# Mutating a nanobody against a Flavobacterium TonB C-terminal domain-containing protein

Target sequence, possibly a single domain of the protein: MKTIKVLFFMLFSMLGFAQNVEPAASPNTDDNSIYNTSGIEVKPEFPGGLNEFYKYIGKNYKTPNVKGLKGKVFVTFVIEKDGSLSDIKVIRDIGLGTGEEAIRVLKECPKWIPGEQNGQKVRVMYALPISIQLP

Starting nanobody, numbered sequentially along the chain: QVQLQESGGGLVQAGGSLRLSCAASGSLTNNDVTTWYRQAPGKQREWVATMLNDDKIEYASSVEGRFTLSRDNAKNTVYLQMNSLKPEDTAVYYCNLYKRREMYWGQGTQVTVSS

Predicted structure:
Amino acid sequence: MKTIKVLFFMLFSMLGFAQNVEPAASPNTDDNSIYNTSGIEVKPEFPGGLNEFYKYIGKNYKTPNVKGLKGKVFVTFVIEKDGSLSDIKVIRDIGLGTGEEAIRVLKECPKWIPGEQNGQKVRVMYALPISIQLP
Amino acid sequence: QVQLQESGGGLVQAGGSLRLSCAASGSLTNNDVTTWYRQAPGKQREWVATMLNDDKIEYASSVEGRFTLSRDNAKNTVYLQMNSLKPEDTAVYYCNLYKRREMYWGQGTQVTVSS
Repeated sequence: MKTIKVLFFMLFSMLGFAQNVEPAASPNTDDNSIYNTSGIEVKPEFPGGLNEFYKYIGKNYKTPNVKGLKGKVFVTFVIEKDGSLSDIKVIRDIGLGTGEEAIRVLKECPKWIPGEQNGQKVRVMYALPISIQLP
Repeated sequence: QVQLQESGGGLVQAGGSLRLSCAASGSLTNNDVTTWYRQAPGKQREWVATMLNDDKIEYASSVEGRFTLSRDNAKNTVYLQMNSLKPEDTAVYYCNLYKRREMYWGQGTQVTVSS
């Protein structure tokens, strides 16, 4: 009898904590439901995989004709629920039109296979370096 | 609107270490891109290191192996651990944050490495 009352009081307290800790679903205040590639259940994928994506970049990226140019262009973009790329931004370039060329190539990119979380297609931010190494 | 405040700069002997901090007034997430730049007097601003996300951290060749970039999301702070400092590392170090399609800059912190 007394142990049942203590157990009931403990269960009520835990239920109270769970209800207080889990309020109604709150909106994502950062990037409006944009996920990062680390930590999602199904990562977005270029058709044929990441190696095919870098082949696309290598084939289509026009480097400036500057001997000995070395460096990395950092870009971010969103892979949308339909696989299209949006919000393409150059975080850092090395000048000579290298950032603008990255934007052009990504705007022409074939659609990706979108990422998934909880069985739903989601928007995913992708960030990558494009390495330039001219002789 | 995000405000960034660098700290941890100062005067140090060659071979010494410093840890720079960049405190953000808002939340930092794995979707945010953080960068350190430095600028010596009379020189162009130089890229030092970028955290594209937790899995993609890039360093300039001049600092690779000596500098380490990290983030503490609970404190909304990015750190630049600088080891084996050289006189050529003397500069004002600036923190940059790319968040929600906007770039934010700190005021900078001076690092002086004496020979």

Every structure and outcome here is a computational prediction, with nothing measured in a lab.

## N31D

Asn31 in the nanobody's CDR1 hydrogen-bonds to the backbone of target Ile34 and rests against target Asn36 and Met125. With aspartate there, predicted affinity falls, and the starting design remains the incumbent. The variant has no reliable pose to inspect. Aspartate is similar in size but adds charge and lacks the amide hydrogen-bond donor, which the backbone contact may need.

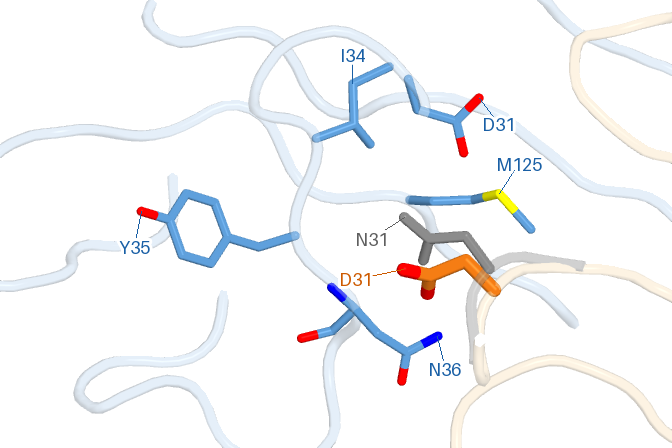
N31D overlaid on the incumbent's pose near target Ile34, Asn36 and Met125, with the old side chain gray, the new one orange and target residues blue. Only one of the repeated predictions is pictured each time, with dashes for its possible hydrogen bonds; a bond that most other predictions lack is treated as absent in the text.

## D54F and Y98F

Asp54 in CDR2 has no consistent partner, while Tyr98 in CDR3 lies against target Lys89 and Ile91. Making both phenylalanine leaves predicted affinity about level, so neither is kept here. In a shifted pose, Phe54 meets target Ser38, Phe98 adds target Thr76, and nanobody Arg101 leans on target Lys89. The extra contacts bring no clear benefit.

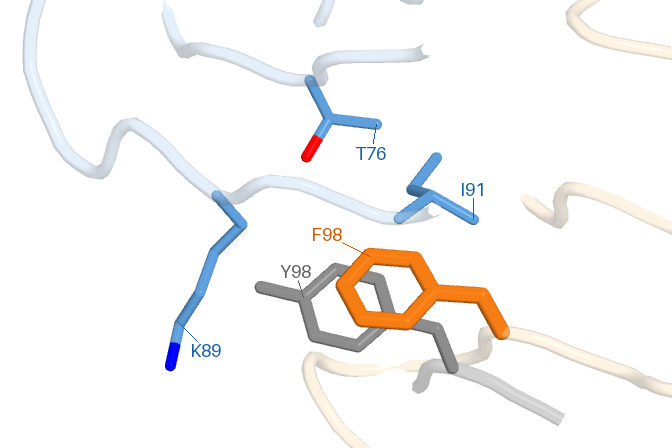
Y98F beside target Thr76, Lys89 and Ile91.

## D55E, E58K and M103F

In CDR2, Asp55 grazes target Ser38, and Glu58 forms a salt bridge with target Lys72 while touching Phe74. Met103 in CDR3 contacts target Ile91. Predicted affinity falls sharply for the triple variant, which cannot be placed with confidence. Putting lysine opposite Lys72 plausibly turns attraction into repulsion, though the other mutations may contribute.

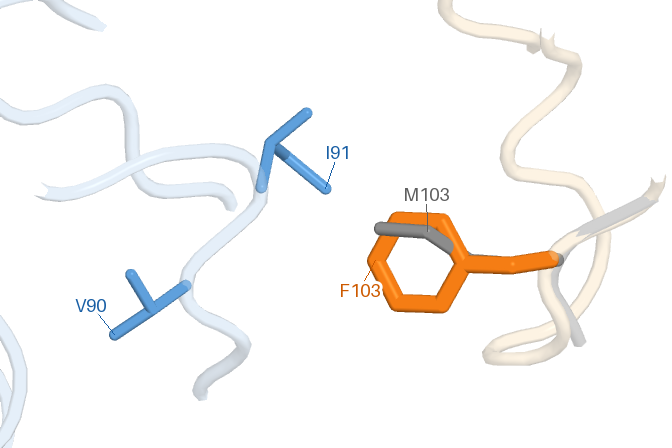
M103F overlaid on the incumbent's pose, with target Val90 and Ile91.

## K99R

Lys99 in CDR3 makes no sustained contact with the target, and arginine preserves its charge. Predicted affinity falls, and no dependable pose emerges. The contacts do not explain this loss.

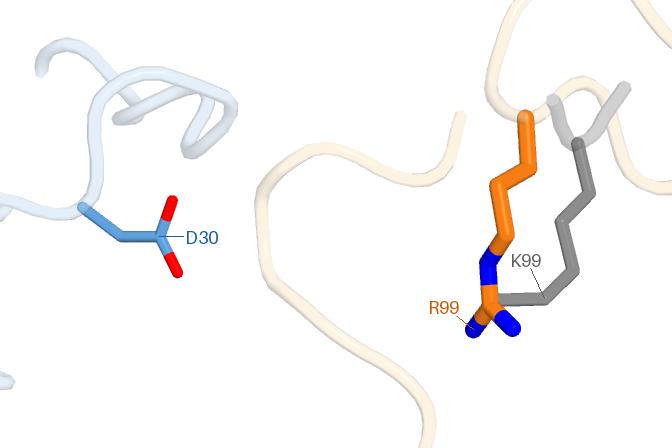
K99R near target Asp30.

## T34P, D54F and Y98F

The two phenylalanines return alongside a proline in CDR1. Of the original residues, only Tyr98 steadily touches the target, at Lys89 and Ile91. Predicted affinity rises, making this variant the incumbent.

Phe54 again meets target Ser38, Phe98 adds target Thr76, and nanobody Leu52 gains target Leu128. Because the phenylalanines alone are neutral, T34P makes the difference in this background. Pro34 has no steady target contact, so it may act by restricting CDR1 to a favorable shape.

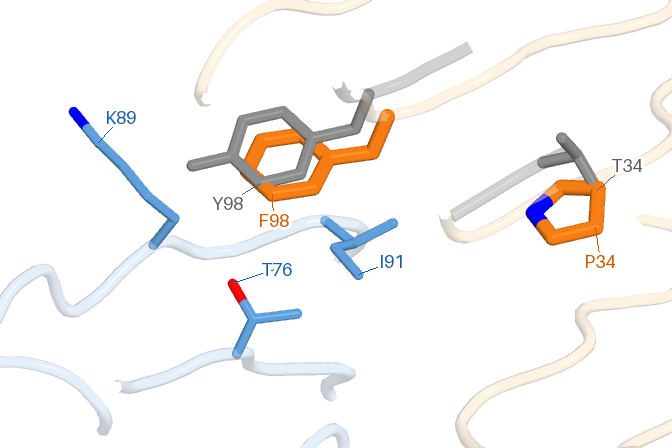
Y98F and T34P, shown with target Thr76, Lys89 and Ile91.

## F98K and R101W

In CDR3, Phe98 sits against target Thr76, Lys89 and Ile91. Nearby Arg101 forms a salt bridge with target Asp87 and touches the like-charged Lys89. Together, the mutations bring a steep fall in predicted affinity.

The pose moves, and Lys98 loses Thr76 but hydrogen-bonds to the backbone of target Val90. Trp101 retains only Lys89. Losing the salt bridge and placing a new positive charge beside Lys89 could both be costly.

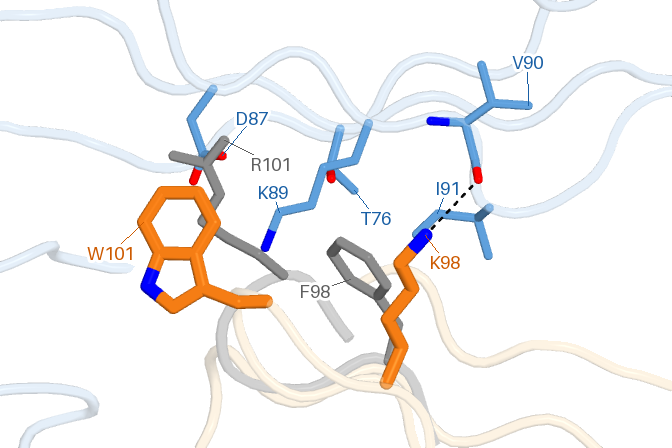
F98K and R101W among target Thr76, Asp87, Lys89, Val90 and Ile91.

## N31K

Lysine replaces the CDR1 asparagine that bonds to the target's Ile34 backbone and touches Asn36 and Met125. Predicted affinity falls a long way, leaving no trustworthy pose. Since both charges fare poorly here, the site probably prefers a compact, neutral amide.

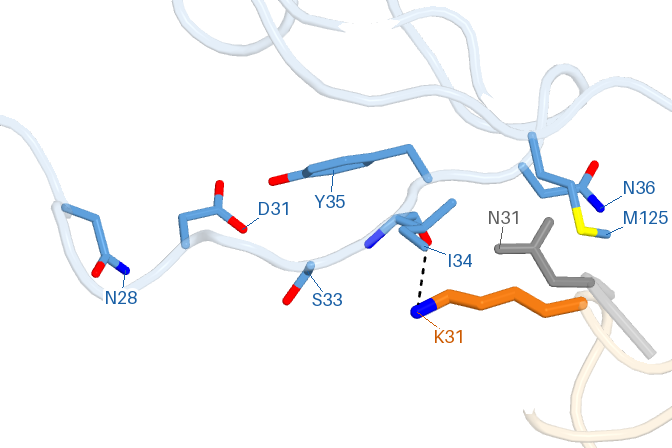
N31K with target Ile34, Tyr35, Asn36 and Met125.

## N53P and R100S

Asn53 in CDR2 only brushes target Thr37 and Ala127. Arg100 in CDR3 lies against target Asp30 and hydrogen-bonds to its backbone. The result is a large fall in predicted affinity, with the binding geometry uncertain. Proline may distort CDR2, and serine may be too short to reach Asp30, but their effects cannot be separated.

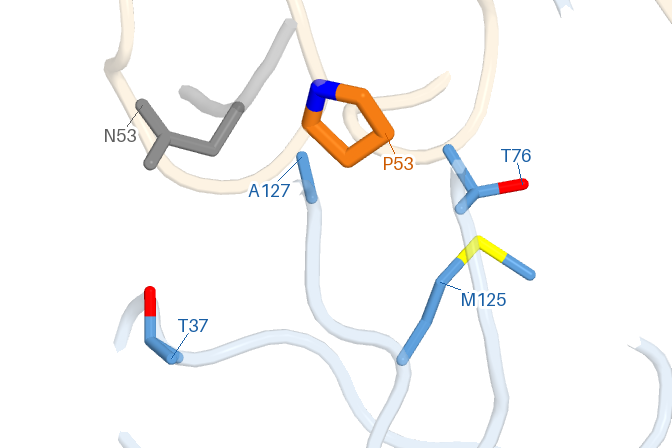
N53P near target Thr37, Thr76, Met125 and Ala127.

## L52Y

Leu52 in CDR2 nestles among target Phe74, Ala127, Leu128 and Pro129. On switching to tyrosine, predicted affinity falls heavily. The nanobody repositions, and Tyr52 keeps all those partners except Leu128. This hydrophobic patch likely suits a compact aliphatic side chain better than a long ring with a polar tip.

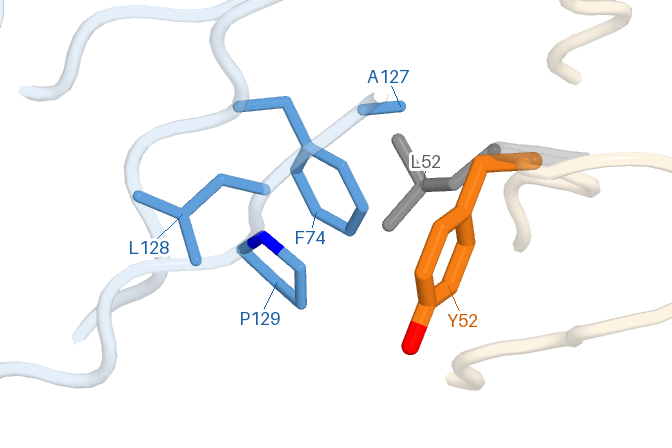
L52Y with target Phe74, Ala127, Leu128 and Pro129.

## V33S, F98W and R101K

Val33 in CDR1 touches target Ile91. In CDR3, Phe98 contacts target Thr76, Lys89 and Ile91, and Arg101 pairs with target Asp87. Predicted affinity falls when all three change.

In the altered pose, Ser33 still reaches Ile91, but Trp98 loses Thr76, Lys101 has no stable partner, and nanobody Met103 leaves Ile91. The missing salt bridge and disturbed hydrophobic packing are both plausible causes.

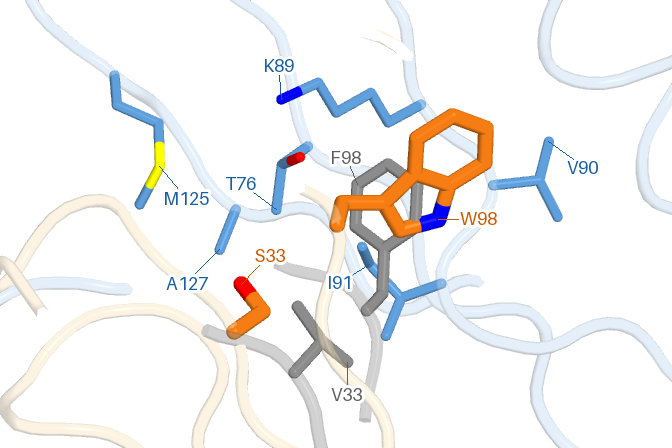
F98W and V33S with target Thr76, Lys89, Ile91 and Met125.

## K56L and M103K

In the incumbent, Lys56 of CDR2 just skims target Pro129, and Met103 of CDR3 rests on target Ile91. This pair raises predicted affinity, and both mutations carry forward.

The pose adjusts so that Leu56 lies against target Ala127 and Pro129, while Lys103 hydrogen-bonds to the Ile91 backbone. Nanobody Leu52 and Phe98 give up target Leu128 and Thr76, respectively. The gain may come from matching leucine to a nonpolar surface, from the new hydrogen bond, or from both.

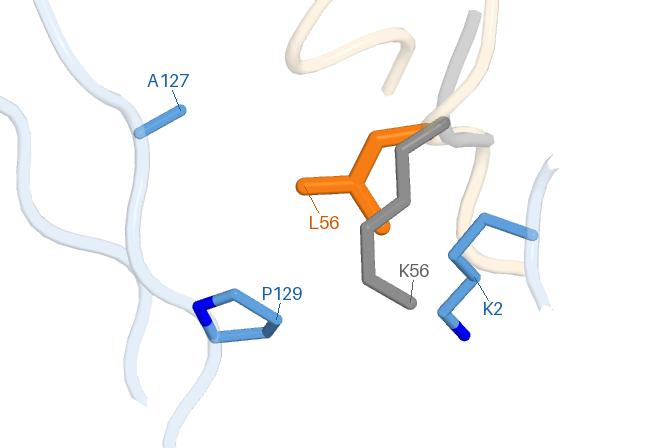
K56L near target Ala127 and Pro129, with the previous nanobody overlaid on the new pose.

## E58M

Glu58 in CDR2, which pairs with target Lys72 and touches Phe74, now changes alone. Predicted affinity falls sharply, and the variant has no convincing pose. Methionine could in principle still cover Phe74 but cannot form a salt bridge. That points to the negative charge as important, consistent with the earlier variant containing E58K.

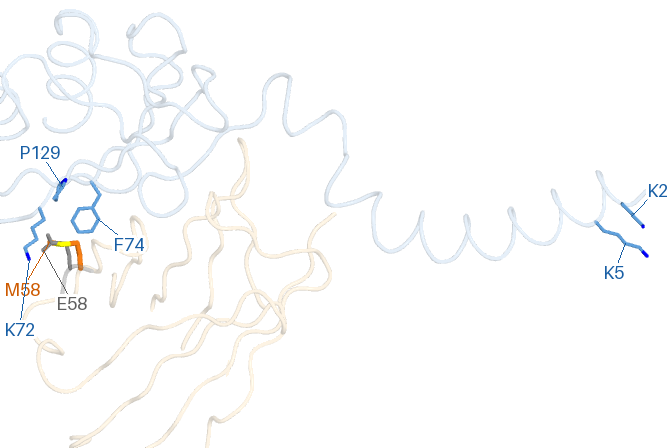
E58M beside target Lys72, Phe74 and Pro129.

## N30R and Y59T

Asn30 in CDR1 contacts target Asn36, including through a backbone hydrogen bond, while Tyr59 in CDR2 scarcely reaches target Lys72. With both replaced, predicted affinity falls.

Arg30 keeps the Asn36 interactions and adds target Ser38, Thr59 has no lasting contact, and the shifted pose lets nanobody Asn53 engage target Tyr126 and Ala127. Contacts are mostly gained, so they offer no clear explanation.

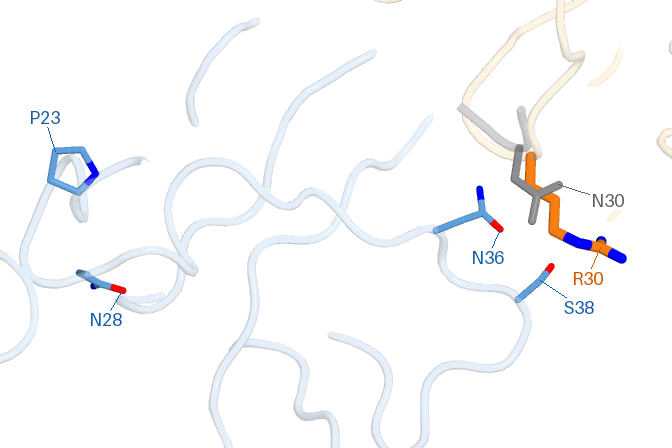
N30R with target Pro23, Asn28, Asn36 and Ser38.

## V33I, L56S and R100N

Val33 in CDR1 touches target Ile91, Leu56 in CDR2 covers target Ala127 and Pro129, and Arg100 in CDR3 now only grazes target Asp30 and Asp31. Predicted affinity is essentially unchanged, so the incumbent stays. As the pose shifts, Ile33 adds target Met125, while Ser56 and Asn100 make no steady contacts. Gains and losses may be cancelling.

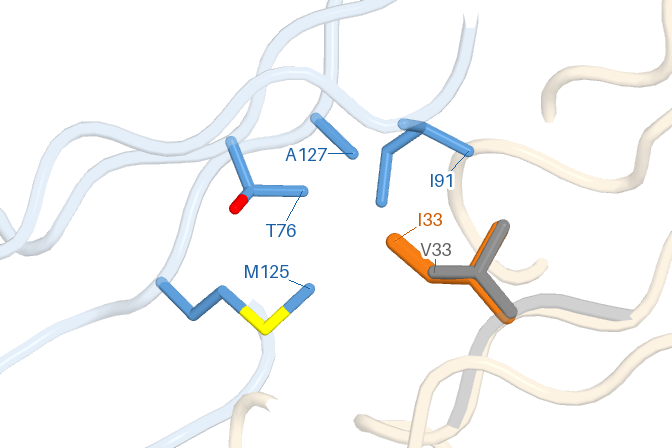
V33I in the triple variant, with target Thr76, Ile91, Met125 and Ala127.

## V33I

Here the only mutation is to Val33, the CDR1 residue against target Ile91. Predicted affinity rises, and the variant becomes the incumbent.

Ile33 spans target Ile91 and Met125, its extra carbon probably filling hydrophobic space. In the adjusted pose, nanobody Asn31 gains packing against target Asn36, Asn53 hydrogen-bonds to target Ser38, and Arg101's charge is no longer close to that of target Lys89. The comparison suggests that L56S, R100N or both mask this benefit in the preceding variant.

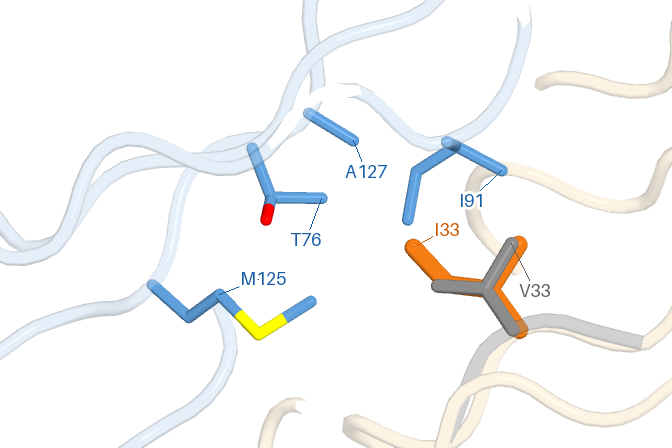
V33I alone, with target Thr76, Ile91, Met125 and Ala127.

## What this target wants from a binder

The best design combines V33I, T34P, D54F, K56L, Y98F and M103K. Its modelled interface is confident, and its predicted affinity is far above that of the starting nanobody.

Final sequence: QVQLQESGGGLVQAGGSLRLSCAASGSLTNNDIPTWYRQAPGKQREWVATMLNFDLIEYASSVEGRFTLSRDNAKNTVYLQMNSLKPEDTAVYYCNLFKRREKYWGQGTQVTVSS

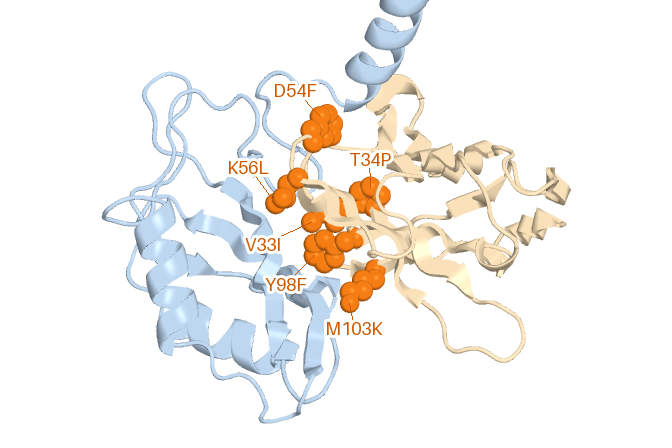
The whole final complex, with the target pale blue, the nanobody pale orange and the mutated side chains as orange spheres.

The predictions favor well-fitted hydrophobic side chains on two target patches. Nanobody Ile33 and Phe98 cover the area around target Ile91, while nanobody Trp47, Thr50, Leu52 and Leu56 cover target Phe74, Ala127 and Pro129. Nanobody Phe54 ends up against target Asn20 through Pro23, though its individual value is untested, and Pro34 appears to help indirectly.

Around these patches, the favored polar groups are a neutral amide at nanobody position 31 for the target's Ile34 backbone and an acid at 58 for target Lys72. The final model also pairs Arg101 with target Asp87, Lys99 and Arg100 with target Asp30, and Lys103 with the target backbone at Val90 and Ile91, although most of these were only changed in combination.

The predictions argue against a charge at position 31, tyrosine at 52, loss of the acid at 58 and arginine at 99. More tentatively, they discourage proline at 53 and replacing the arginines at 100 and 101.